# Side-chain swaps in a nanobody against a DUF1844 domain-containing protein

The target is a DUF1844 domain-containing protein from Actinomycetota.

Target sequence: MEPDEVRNGEAERAKLTAELLSELERELKQTPVAEHVRRMLASLSTLAVQRLGMGEADKELRDLGQAHLAIECFRVLSEALVAAGIDEEADAYREVLSQMQLAFVAELNRPDVSSEAVGQDTPESNSREQNASETEGGEAQP

Starting nanobody, the first template: QVQLVESGGGLVQAEGSLRLSCLVSGDIFDYIAYGWYRQAPGKQREFVARIYVLGGTEYADSVRGRFTISKDNSKKTLYLQMGSLQPEDTAVYYCRLLAANDYWGQGTQVTVSS

Folding the sequences together gives this model.
């Protein structure tokens, strides 16, 4: 009866898979399109923060091209909700968008992080230090 | 003018719990997220948790499942509930408001003894 044990395992896995698919289908049917868009907006703001590299933990994720894309997609989707008359959160979207756009501009003007990595090799050894900081950290302060 | 003031740090035994608070003074809701960061002696400051104004949370892998970030907008207070604390969680914890201008608290010491 070894074949029955194998089939029971396969049947159990197939049952769990079907239950998962049914749950996902129910979630999709019960969730309004606007709520899906709100979840996308939340995700886009998360991605923007990461790709802006807005902190020491996020420096390695910094990619301003990707940040710009996330911010632009956020703008378009948030404006689409407002245009559709779904404006309960319009002030919040506008504020977050403004902050991301301002942060993007600030990151374009930030001193090149690669000079820290290079240490380079510049003979003036004293400039840097480092993470960022000092008045640089302070100024560059986090 | 914005100021962030942490509280709730202290000495706690391993496996214990602690709740940090961060009071935001000033009238600011122009922000993208609140965050908690920590810096252990001799180490770089590292990300702990973040909560976004539009919803959603992120956690460092080292604290996922043990720490919970939350906020109370009416009290202008950010929280970090820390459970199952280990000696490796010993650090100065900072709250941070992520906006175009970057705001940090002064830090609160958390020490976990074995």
């Amino acid at each position: 009866m070894e074949p029955d044990e194998v089939r029971n395992g396969e049947a159990e896995r197939a049952k769990l898979t079907a239950e998962l698919l049914s749950e996902l289908e129910r979630e999709l049917k019960q969730t309004p399109v606007a709520e899906h868009v709100r979840r996308m907006l939340a995700s886009l703001s998360t991605l923007a923060v990461q790709r802006l590299g807005m902190g020491e933990a996020d420096k390695e994720l910094r990619d301003l091209g990707q940040a710009h894309l996330a911010i632009e997609c956020f703008r378009v989707l948030s404006e689409a909700l407002v245009a559709a008359g779904i404006d309960e959160e319009a002030d919040a979207y506008r504020e977050v968008l403004s902050q991301m756009q301002l942060a993007f501009v600030a990151e374009l003007n930030r001193p090149d992080v690669s000079s820290e990595a290079v240490g380079q090799d510049t003979p003036e050894s004293n400039s840097r230090e480092q993470n960022a900081s000092e008045t640089e950290g302070g100024e560059a302060q986090p | 003018q914005v100021q962030l003031v942490e509280s709730g740090g202290g000495l706690v035994q391993a496996e214990g719990s602690l709740r940090l608070s961060c009071l935001v003074s000033g009238d600011i809701f122009d922000y993208i997220a609140y965050g908690w960061y920590r810096q252990a002696p001799g180490k770089q400051r590292e990300f702990v948790a973040r909560i976004y104004v539009l919803g959603g949370t992120e956690y460092a892998d080292s604290v996922r499942g043990r720490f919970t970030i939350s906020k109370d907008n009416s009290k202008k207070t950010l929280y970090l509930q820390m459970g199952s604390l280990q000696p490796e969680d010993t650090a100065v914890y900072y709250c941070r408001l992520l906006a175009a201008n970057d705001y940090w608290g002064q830090g609160t010491q958390v020490t976990v003894s074995s």

The structures here are computed rather than measured, so read every effect on binding as a prediction.

## D30T and L54R

With D30T and L54R, predicted binding is much weaker. In the template, binder Asp30 in CDR1 sits near the like-charged target Glu95, while Leu54 in CDR2 nestles against target Ala42, Phe74, Tyr93 and Val96. The variant has no reliable pose, but a charged arginine probably suits that largely nonpolar patch poorly.

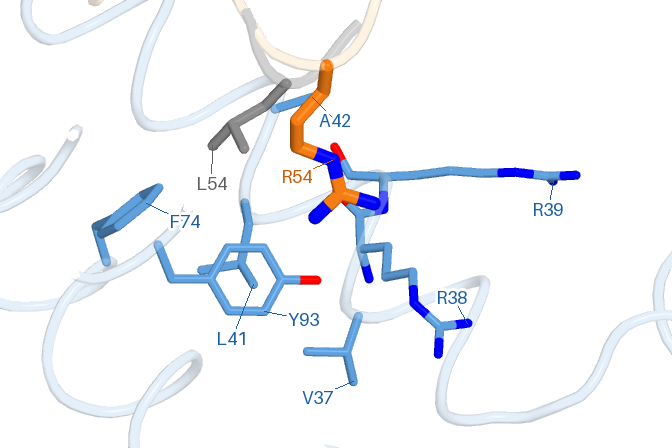
L54R overlaid on the template pose near target Ala42, Phe74 and Tyr93, with the old side chain gray, the new one orange and target residues blue. Only one of the repeated predictions is pictured each time, with dashes for its possible hydrogen bonds; only those that persist from model to model count as bonds in the text.

## D30H and I32T

Pairing D30H with I32T is expected to hurt. Binder Ile32, in CDR1, rests against target Val49, Gln99 and Met100. The new contacts are uncertain, but the smaller, more polar threonine may lose more in packing than is gained by removing the negative charge at binder position 30.

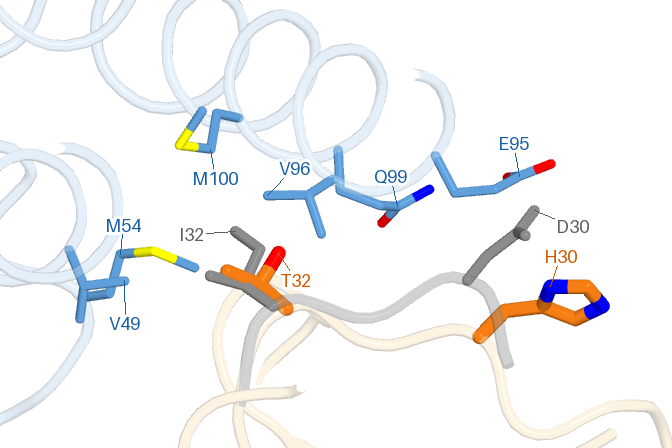
I32T and D30H overlaid on the template pose, with target Val49, Glu95, Gln99 and Met100.

## I32A and D102Q

The I32A and D102Q variant scores far below the template. It cannot be placed with confidence. Binder Asp102, in CDR3, has no steady contact to lose, so suspicion falls on alanine being too short to replace isoleucine against target Val49 and Met100.

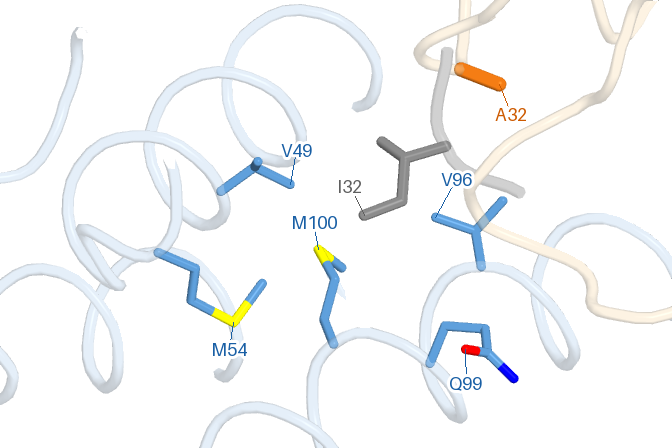
I32A beside target Val49, Met54, Gln99 and Met100.

## I32M and V53L

The modelled interface deteriorates with I32M and V53L. In the template, binder Ile32 is well packed and Val53 only grazes target Val96. Both swaps stay hydrophobic, which suggests that shape matters too, though no dependable pose shows how.

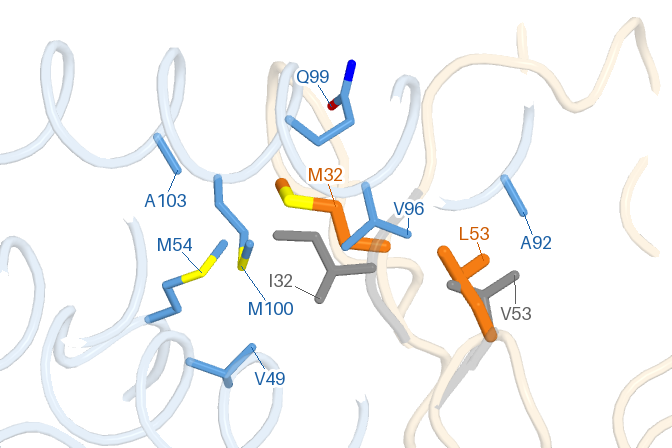
I32M and V53L overlaid on the template pose, with target Val49, Val96 and Met100.

## D30Q and Y52P

D30Q and Y52P make the modelled interaction much weaker. The template's Tyr52, in CDR2, lies against target Thr46 and Val49. Proline removes that aromatic surface and constrains the backbone, which may explain why the variant finds no clear pose despite shedding the charge near target Glu95.

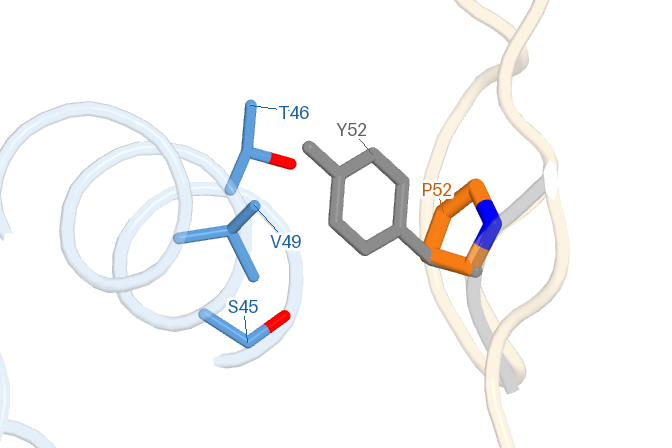
Y52P overlaid on the template pose, with target Ser45, Thr46 and Val49.

## Y52H and G55K

Predicted binding is far weaker after Y52H and G55K. Histidine offers target Thr46 and Val49 a smaller, more polar ring, and lysine adds bulk and charge where binder Gly55 just brushes target Ala42. Either could be responsible, as the new pose is unresolved.

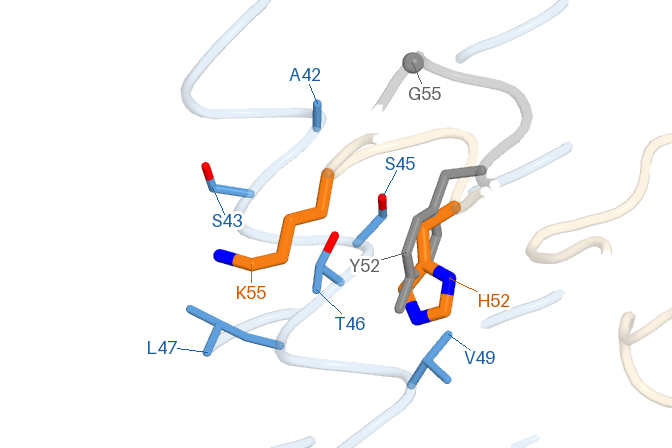
Y52H and G55K overlaid on the template pose, with target Ala42, Thr46 and Val49.

## Y52T and L54A

Together, Y52T and L54A are expected to hurt badly, so the starting nanobody remains the template. Both shorten CDR2 side chains that lean on the target. No trustworthy pose emerges, plausibly because too little is left to cover target Val49, Phe74 and Tyr93.

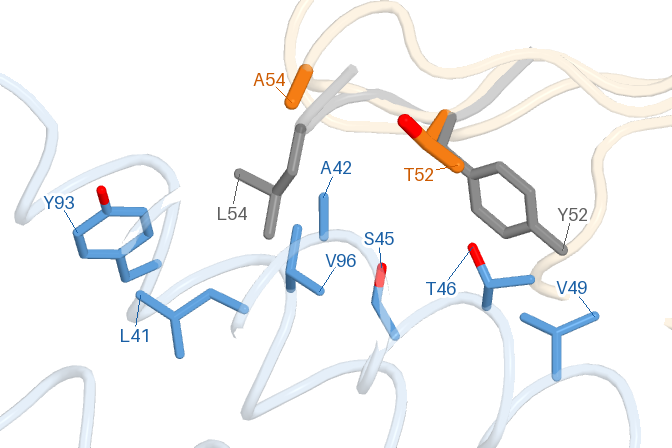
L54A and Y52T overlaid on the template pose, with target Ala42, Thr46, Val49 and Tyr93.

## D30S and A33L

With D30S and A33L, the modelled interface improves greatly, and this variant becomes the template. Binder Ser30 touches and hydrogen-bonds to target Glu95, where aspartate presented a like charge. Binder Leu33 reaches target Val49, whereas alanine made no steady contact.

The pose also shifts: binder Tyr52 gains packing against target Gln50, and the binder's framework Phe47 leaves target Ala57. Relieved repulsion and added hydrophobic contact could both contribute, and their shares cannot be separated.

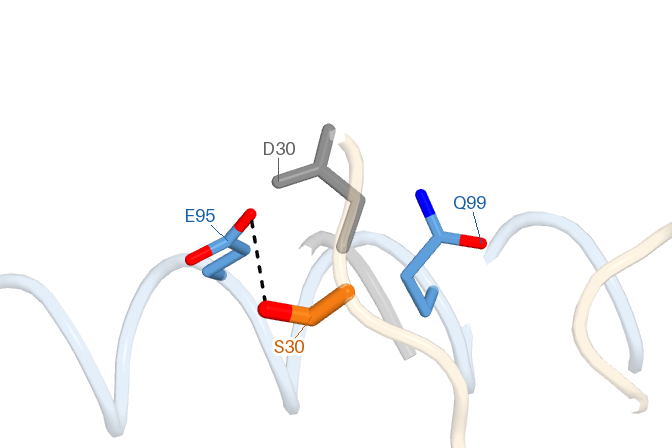
D30S beside target Glu95 and Gln99.

## I32L and A99G

Adding I32L and A99G makes predicted binding much stronger, and both are carried into the new template. In the previous one, binder Ile32 contacts target Val49 and Gln99. Leucine keeps both and adds Met54 and Met100, perhaps because it branches farther from the backbone.

In CDR3, binder Gly99 skims target Met54, Gln99 and Ala103 just as alanine did, but neighboring Ala100 gains a backbone hydrogen bond to target Gln99. Glycine's flexibility may let the loop settle, although neither swap is tested alone.

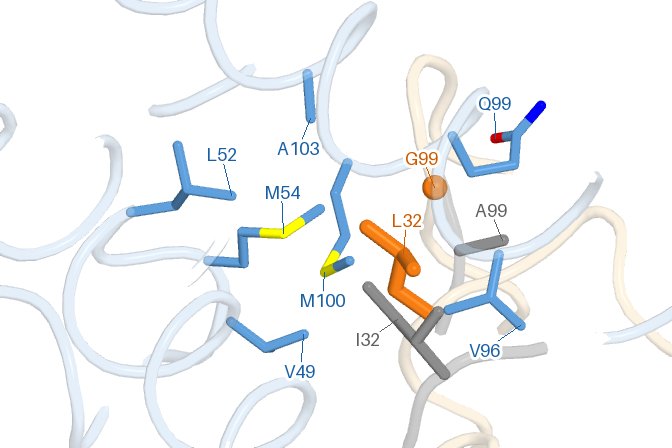
I32L and A99G among target Val49, Met54, Gln99, Met100 and Ala103.

## L33Y and Y103S

The variant carrying L33Y and Y103S scores below the template. Binder Tyr33 meets target Val49 as leucine did, and binder position 103 has no steady contact before or after. The pose shifts, but the contacts do not explain the loss.

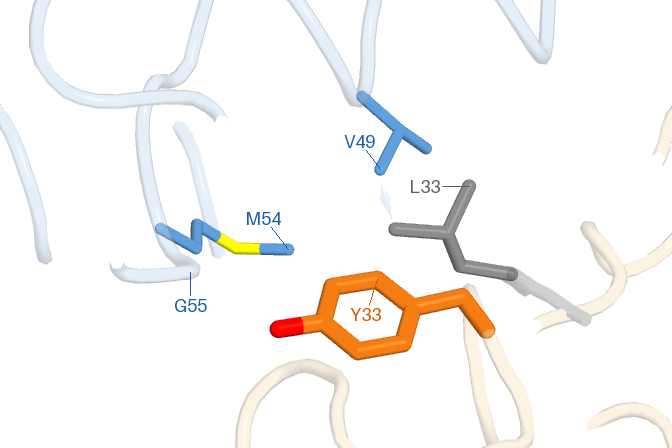
L33Y beside target Val49, Met54 and Gly55.

## F29N and D102P

The modelled interaction gets much weaker with F29N and D102P. Binder Phe29, in CDR1, spreads across target Ala92, Glu95 and Val96, a stretch of helix that small, polar asparagine probably cannot cover. Proline might also distort CDR3, and the variant's placement is too uncertain to tell.

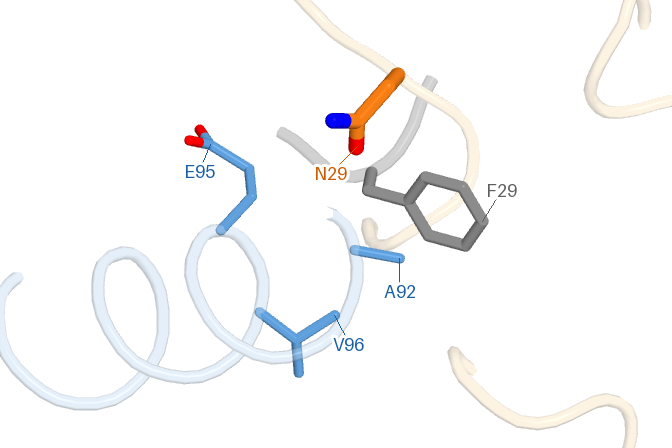
F29N overlaid on the template pose, with target Ala92, Glu95 and Val96.

## F29Y and S30A

F29Y and S30A leave predicted binding about the same, and the template stays. Binder Tyr29 preserves the ring's contacts with target Ala92, Glu95 and Val96. Binder Ala30 touches target Glu95 but loses the hydrogen bonds to it and to Gln99. Gains elsewhere may compensate: binder Leu33 reaches target Met54, and binder Tyr52 hydrogen-bonds to target Asp58.

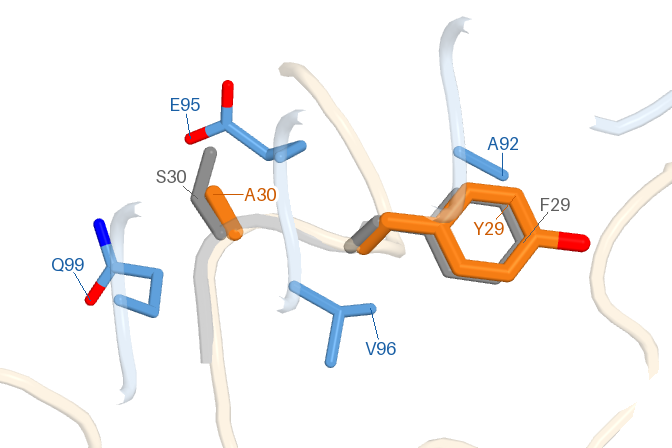
F29Y and S30A beside target Ala92, Glu95, Val96 and Gln99.

## L32V and L54K

After L32V and L54K, the modelled interface deteriorates sharply. Valine has less reach than binder Leu32, which spans target Val49, Met54, Gln99 and Met100. Lysine brings charge to where binder Leu54 meets target Ala42, Phe74 and Tyr93. Both swaps plausibly spoil hydrophobic packing, though no reliable pose confirms it.

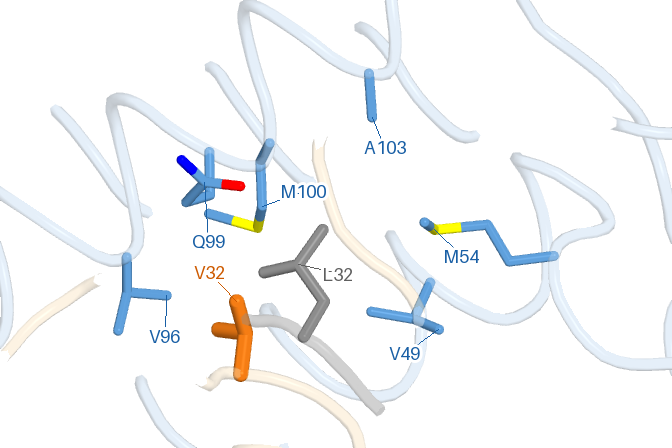
L32V overlaid on the template pose, with target Val49, Met54, Gln99 and Met100.

## S30A and Y103F

Combining S30A with Y103F is expected to hurt greatly. The template's Ser30 hydrogen-bonds to target Glu95 and, through its backbone, to Gln99, while the variant's contacts are unresolved. S30A is tolerated alongside F29Y, so either that partner compensates or binder Tyr103 matters indirectly. The contacts cannot settle which.

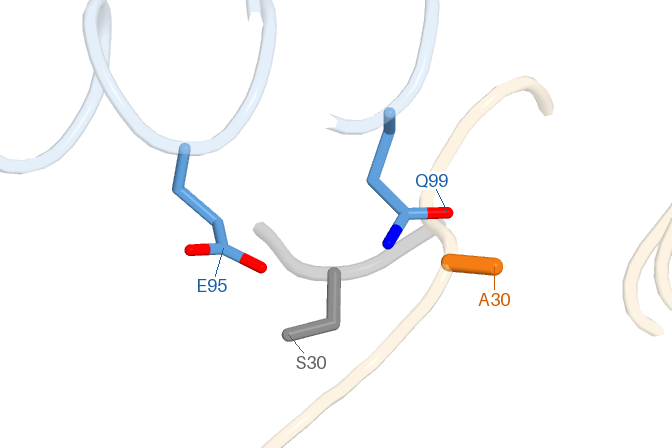
S30A overlaid on the template pose, with target Glu95 and Gln99.

## A100G and D102T

A100G with D102T scores far below the template. Binder Ala100 lies against target Leu102 and makes a backbone hydrogen bond to target Gln99. The variant adopts a different pose, in which Gly100 only grazes target Glu35, Arg38, Arg39 and Ala42, and binder Thr102 brushes target Glu89. Losing the methyl group and having two glycines in a row may leave CDR3 too loose.

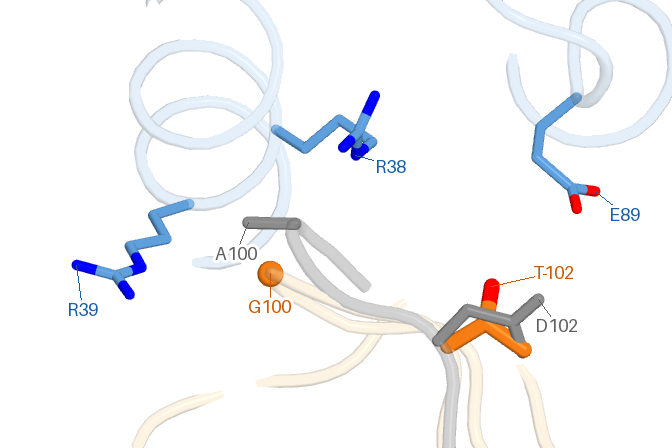
A100G and D102T near target Arg38, Arg39 and Glu89, with the template overlaid on the new pose.

## D30S, I32L, A33L and A99G together

The best design carries these four swaps. Its modelled interface is confident, and its predicted binding is much stronger than the starting nanobody's.

Final sequence: QVQLVESGGGLVQAEGSLRLSCLVSGDIFSYLLYGWYRQAPGKQREFVARIYVLGGTEYADSVRGRFTISKDNSKKTLYLQMGSLQPEDTAVYYCRLLGANDYWGQGTQVTVSS

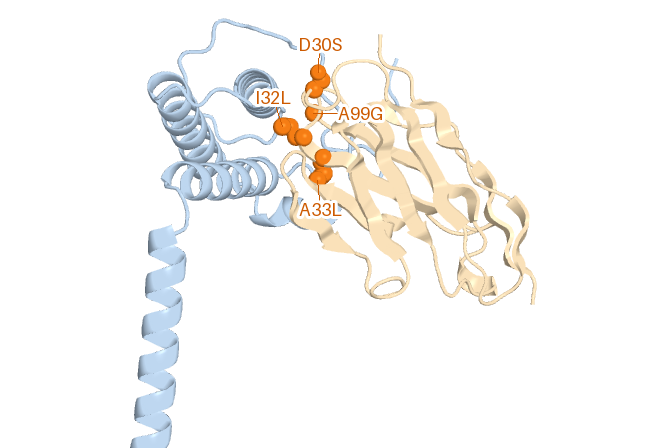
The final complex, with the target pale blue, the binder pale orange and the changes D30S, I32L, A33L and A99G as orange spheres.

## What this target wants from a binder

The predictions favor closely fitted hydrophobic side chains around target Val49 and Met54, supplied by binder Leu32, Leu33, Tyr52 and Leu98. They also favor leucine at binder position 54, against target Phe74 and Tyr93, and an aromatic ring at binder position 29. Beside target Glu95, a small, uncharged residue such as serine appears to suit binder position 30.

In CDR3, the favored Gly99 and Ala100 pairing comes with a backbone hydrogen bond to target Gln99. Binder Arg50 and Arg96 form salt bridges with target Asp58 and Glu56, respectively, though no swap tests them.

The predictions argue against charge at binder position 54, smaller side chains at 29, 32, 52 or 54, and glycine at 100. Because every variant pairs two swaps, each of these warnings about a single position remains an inference.